Biochemist: The target is a Rapamycin-insensitive companion of mTOR domain-containing protein from Allomyces macrogynus, and the starting design is a 92-residue minibinder.

Target sequence: MNRLIGKEIDSSAPYFIALQSETKRLLGANMGLRIRACTEIGHIVYHGGELVQTVLSNDPRVIDQFLSIVRAEKPHPLPLQVAAIRALSVIVRAGPIIQEMLEARGLMDILLATLKHPDEEMRVYTCHTLLFFLIKSIDKYAPSLYTAEVQGQLRRAALDDWTFFQYNDAEELMKLLEIPYDPYLVSGCIQSAKGKQDRGMSVSSQGSGGFDDD

Starting binder: RREEIEELLQRLLEEKIASLRQILNQYEKRMASMTPEQRKEMRKQMRKYLKQKRKEMRKYLKDFLGDGSDELEELMDEEFDDLFEEFDLDDD

How does it sit?

Structural biologist: Two binder helices lie against a mostly helical surface. The first runs from around target Leu176, past Ile135 and Phe132, toward Arg93 and Tyr46. The second passes target Asp10, Glu50 and Pro96. Every structure and binding effect here comes from computer prediction, not measurement.

Biochemist: Binder Leu8, in the first helix, rests against target Leu131 and Ile135. Is Leu8Trp at least as good as the starting design, our reference?

Structural biologist: No, it is predicted to fall far short. No reliable bound arrangement emerges, so there are no new contacts to read. The bulky indole probably cannot fit where leucine does.

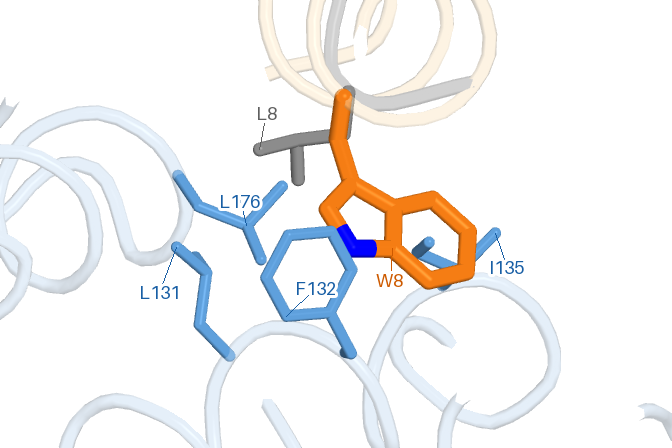
Leu8Trp overlaid on the reference pose, with the old side chain gray, the new one orange, and target Leu131, Phe132, Ile135 and Leu176 blue. Throughout, dashed lines are the polar contacts of just the one model drawn; a bond that most other predictions lack is treated as absent in the text.

Biochemist: What's the verdict on Leu8Glu, facing the same hydrophobic residues?

Structural biologist: Unfavorable, with much weaker predicted binding and again no trustworthy placement. Burying a carboxylate is costly, so together these candidates suggest the site needs a nonpolar side chain of moderate size.

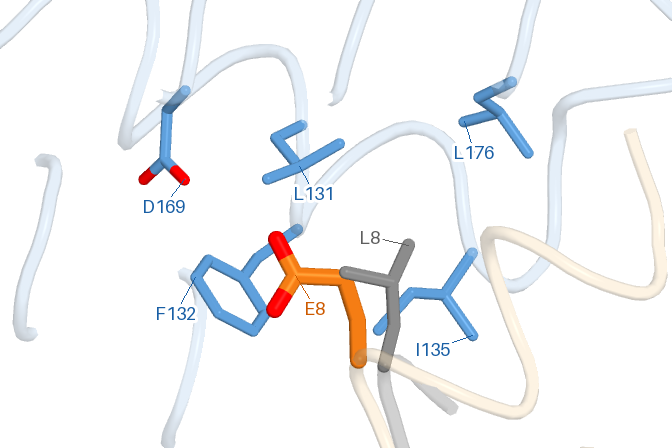
Leu8Glu overlaid on the reference pose, near target Leu131, Phe132, Ile135, Asp169 and Leu176.

Biochemist: Farther along that helix, Glu15 hydrogen-bonds to target Tyr46 and forms a salt bridge with Arg93. Is binding preserved with Glu15Phe?

Structural biologist: No, predicted binding is reduced. The ring contacts target Arg93, His128 and Phe132, but both polar links go, as does binder Lys16's hydrogen bond to the Arg93 backbone. Packing apparently cannot replace the charge pairing.

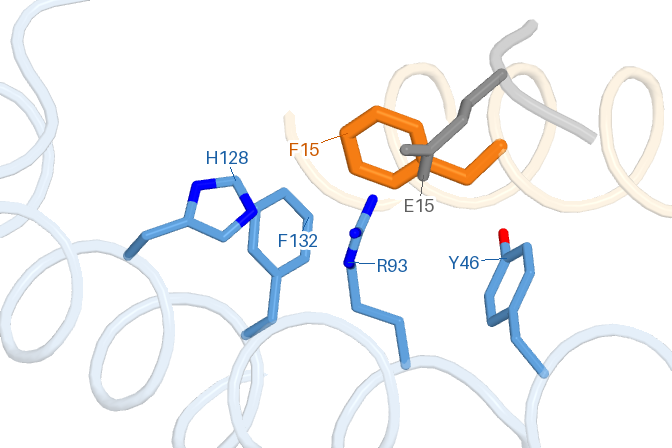
Glu15Phe with target Tyr46, Arg93, His128 and Phe132.

Biochemist: Binder Glu4 grazes target Lys175 and Leu176, while Arg11 lies against Phe132 and Tyr167 and pairs with Asp169. Is Glu4Met with Arg11Val a help, a hindrance or neither?

Structural biologist: A large hindrance, as modelled. Met4 meets target Glu172, Lys175 and Leu176, but Val11 keeps only Tyr167. Losing arginine's reach and charge is a plausible cause, though this candidate cannot separate the mutations.

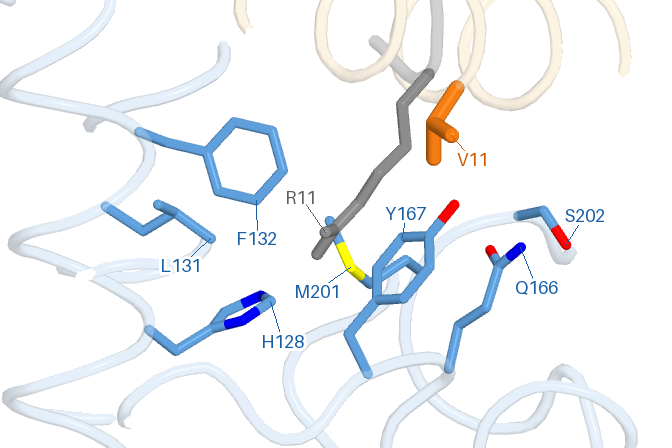
Arg11Val with target His128, Leu131, Phe132 and Tyr167.

Biochemist: Binder Tyr27 brushes target Ile9, and Gln45, in the second helix, brushes Ile9 and Asp10. Would Tyr27Trp with Gln45Ala strengthen the grip?

Structural biologist: No, predicted binding stays roughly where it was. Trp27 settles against target Ile9 and Ala45 against Gly6, perhaps just exchanging one set of peripheral contacts for another.

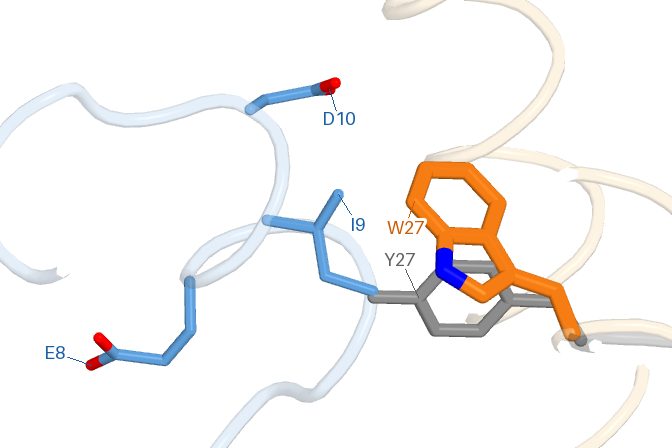
Tyr27Trp with target Glu8, Ile9 and Asp10.

Biochemist: Binder Ile5 lightly touches target Ile135, Ile138 and Leu176, and Glu41 has no lasting contact. Does Ile5Met with Glu41Gln measure up to the reference?

Structural biologist: Yes, it roughly matches it in the prediction, and the reference stays. Met5 skims the same residues and Gln41 remains unengaged, which may explain why. Elsewhere, binder Tyr27 gains a hydrogen bond to the target Ile5 backbone and Arg30 meets Gly6, without evident benefit.

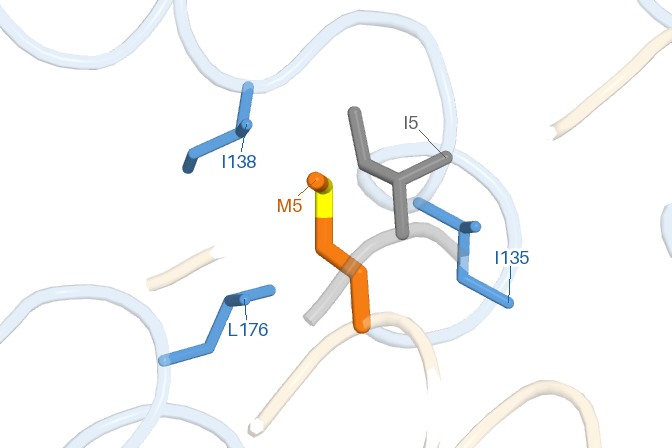
Ile5Met with target Ile135, Ile138 and Leu176.

Biochemist: Binder Lys16 leans on target Tyr46 and hydrogen-bonds to the Arg93 backbone, and Glu4 sits by Lys175 and Leu176. What's the verdict on Glu4Trp with Lys16Val?

Structural biologist: Unfavorable, with weaker computed binding. Trp4 lies against target Lys175, while Val16 loses the hydrogen bond and hardly reaches Tyr46. Valine's short reach could be responsible, but so could removing the acid near Lys175.

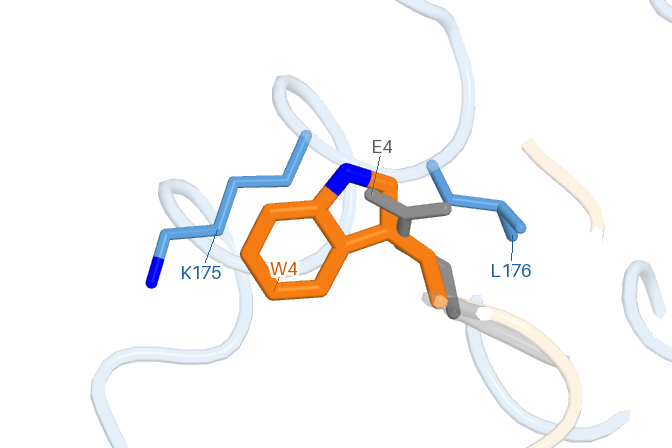
Glu4Trp with target Lys175 and Leu176.

Biochemist: Binder Leu9 contacts target Ile135. Is binding preserved with Leu9Met?

Structural biologist: Yes, predicted binding is essentially preserved, and the reference is unchanged. Methionine keeps that contact, presumably because one flexible hydrophobe serves much like another here.

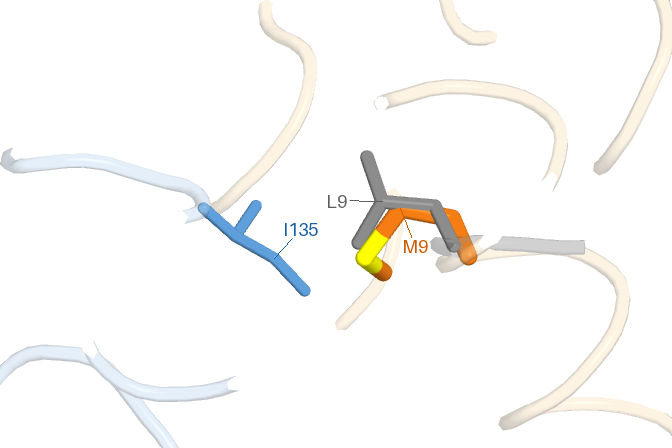
Leu9Met with target Ile135.

Biochemist: In the second helix, Phe64 sits against target Pro96, Ile135 and Lys136, and Gln45 grazes Ile9 and Asp10. Does Gln45Tyr with Phe64Gln help or hinder?

Structural biologist: Neither, really, according to the prediction. Tyr45 rests on target Ile9 and Gln64 retains only Ile135. Binder Asp63 gains a salt bridge to Lys136, while Lys16 loses its bond to the Arg93 backbone. Gains and losses may cancel.

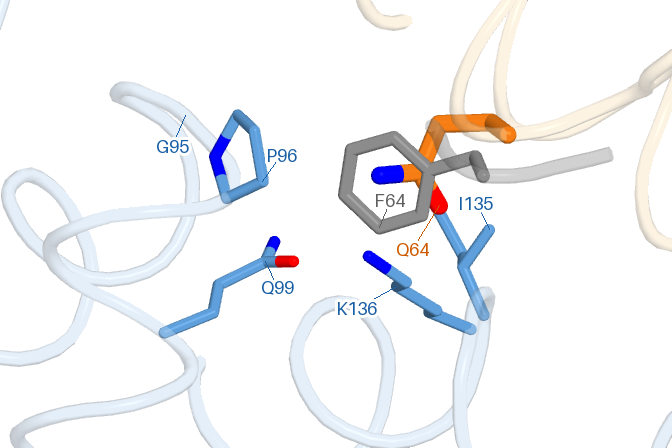
Phe64Gln with target Gly95, Pro96, Gln99, Ile135 and Lys136.

Biochemist: Binder Glu15 engages target Tyr46 and Arg93, and Lys59 forms a salt bridge with Glu50. Would Glu15Arg with Lys59Pro tighten the grip?

Structural biologist: No, the predicted grip is far weaker, with no dependable pose. Arg15 would face another positive charge in target Arg93, while proline removes the Glu50 pairing and could distort the second helix. Either might suffice.

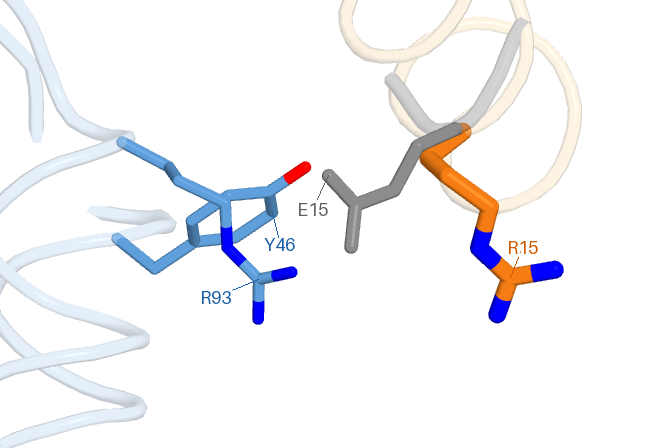
Glu15Arg overlaid on the reference pose, beside target Tyr46 and Arg93.

Biochemist: Binder Tyr49, in the second helix, lies against target Ile9. Is Tyr49Ile at least the equal of the reference?

Structural biologist: Yes, the prediction puts them about level, so the starting design remains the reference. Ile49 makes no persistent target contact, while binder Glu15 adds packing against Arg93. The tyrosine's contact seems dispensable in this setting.

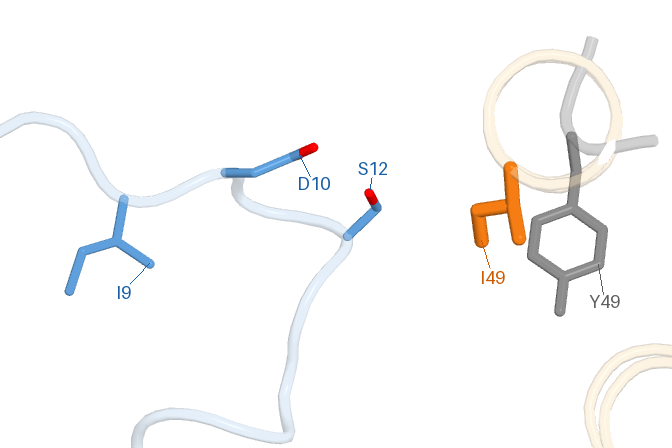
Tyr49Ile with target Ile9, Asp10 and Ser12.

Biochemist: In the first helix, Ile23 has no regular partner and Arg30 just reaches target Ile5. What's the verdict on Ile23Leu with Arg30Gln?

Structural biologist: Favorable, with stronger predicted binding, and this becomes the reference. Leu23 grazes target His47, while Gln30 rests on Ile5 and hydrogen-bonds to the Gly6 backbone. Binder Arg1 also gains packing on Leu176, and Tyr49 a hydrogen bond to the His47 backbone. The binder may seat better overall, but neither mutation can take the credit alone.

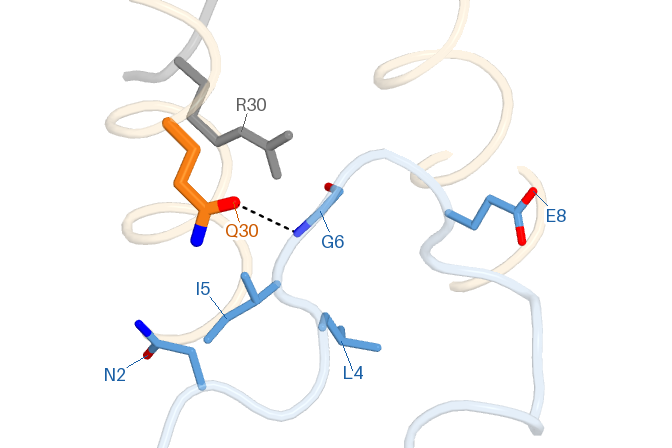
Arg30Gln with target Asn2, Leu4, Ile5, Gly6 and Glu8.

Biochemist: In this reference, binder Arg11 still contacts target Phe132, Tyr167 and Asp169, though it lies near the like charge of Arg93. Is binding preserved with Arg11Met?

Structural biologist: No, predicted binding drops sharply. Met11 keeps only Tyr167. Binder Leu8 gains target Leu176, but Arg1 loses its packing there and Lys16 slips off Tyr46. As with valine, the Asp169 salt bridge and Phe132 contact vanish, suggesting they outweigh any repulsion from Arg93.

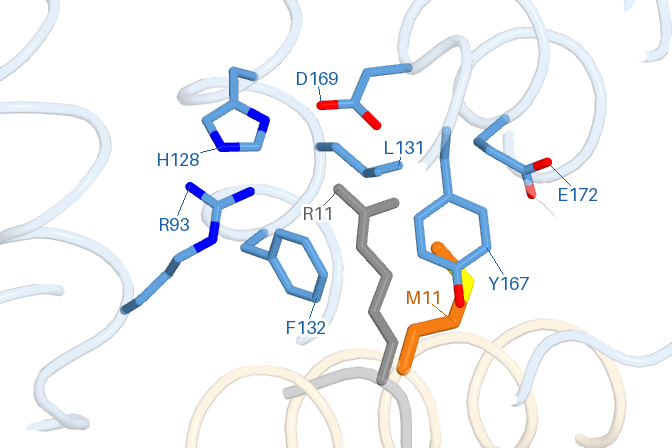
Arg11Met with target Arg93, Phe132, Tyr167 and Asp169.

Biochemist: Binder Glu4 now rests against target Lys175. Is Glu4Leu a help, a hindrance or neither?

Structural biologist: A hindrance to predicted binding. Leu4 contacts both Lys175 and Leu176, but binder Arg1 loses its packing on Leu176. An acid may suit the neighborhood of that lysine better, which also fits the methionine and tryptophan candidates, although they carried other mutations.

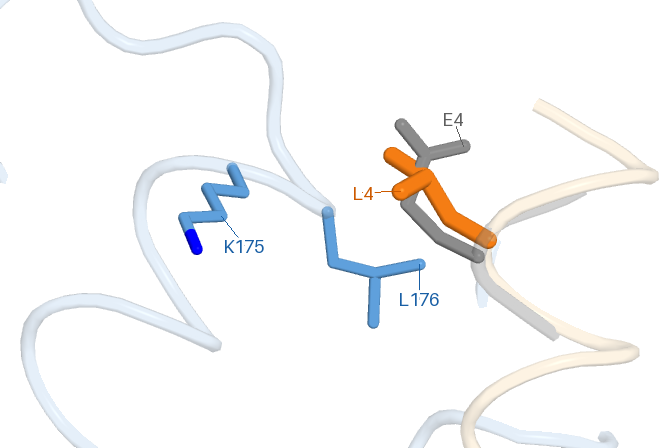
Glu4Leu with target Lys175 and Leu176.

Biochemist: Binder Leu9 touches target Ile135, while Tyr27 now lies on target Ile5 and Ile9 and hydrogen-bonds to the Leu4 backbone. Would Leu9Val with Tyr27Trp strengthen the grip?

Structural biologist: Yes, it strengthens predicted binding and becomes the reference. Val9 keeps Ile135, Trp27 only skims target Tyr15, and binder Leu8 gains Leu176. The contacts don't readily explain the improvement. Tyr27Trp appeared earlier in a neutral pair, but with a different partner and background, so the credit remains unassigned.

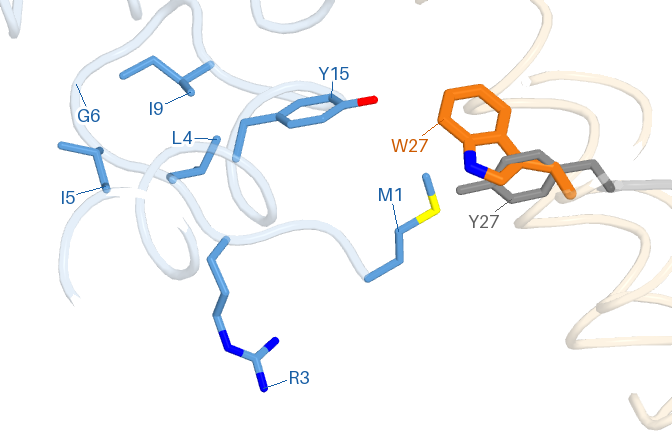
Tyr27Trp with target Leu4, Ile5, Ile9 and Tyr15.

Biochemist: Binder Asp63, in the second helix, contacts target Pro96. Does Asp63Tyr at least match the reference?

Structural biologist: Yes, and it is predicted to surpass it, so the mutation is kept. Tyr63 lies against target Pro96, Gln99, Glu100 and Lys136, hydrogen-bonds to Glu100 and makes a backbone hydrogen bond with Lys136. Binder Tyr60 gains hydrogen bonds to Gln99 and the Val92 backbone, and Glu4 reaches Leu176. Tyrosine probably suits this mixed surface by offering a broad ring and a hydroxyl, while removing a negative charge near Glu100.

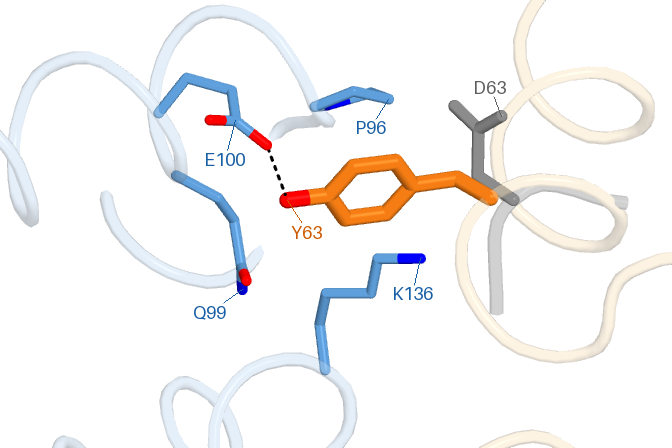
Asp63Tyr with target Pro96, Gln99, Glu100 and Lys136.

Biochemist: Which design is best overall?

Structural biologist: That last candidate, carrying Leu9Val, Ile23Leu, Tyr27Trp, Arg30Gln and Asp63Tyr. Its predicted binding is far better than the starting design's, and its interface is modelled with confidence.

Final binder: RREEIEELVQRLLEEKIASLRQLLNQWEKQMASMTPEQRKEMRKQMRKYLKQKRKEMRKYLKYFLGDGSDELEELMDEEFDDLFEEFDLDDD

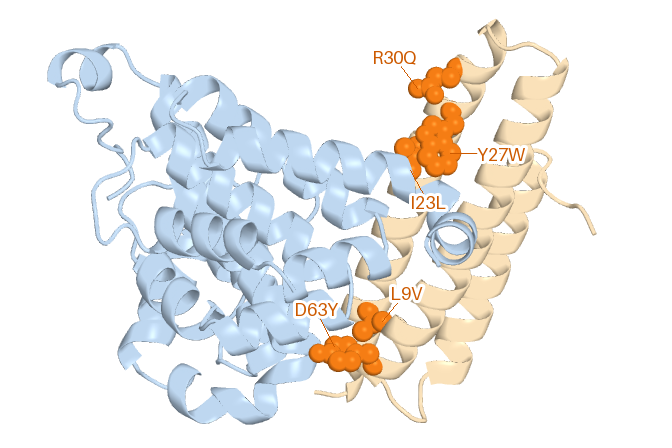
The final complex, with the target pale blue, the binder pale orange and side chains that differ from the start as orange spheres.

Biochemist: So what does this target want from a binder?

Structural biologist: The predictions favor a moderately sized hydrophobic center surrounded by matched charges. Binder Leu8 fits against target Leu131, Ile135 and Leu176, with Val9 and Leu12 alongside on Ile135 and Phe132, respectively. Position 11 favors arginine, which spans Phe132 and Tyr167 and pairs with Asp169. Position 15 favors an acid facing Arg93, and position 4 glutamate near Lys175. Binder Lys16 and Lys59 reach the target Arg93 backbone and Glu50, though neither is changed in isolation.

On the second helix, the predictions favor tyrosine at 63, joining Tyr60 around target Pro96 and Gln99. Binder positions 5, 9, 41, 45, 49 and 64 appear more forgiving, some only on the evidence of paired mutations. The predictions argue against extra bulk or an acid at 8, against trading the charges at 4, 11 or 15 for hydrophobic contact, and against combining a charge reversal at 15 with proline in the second helix.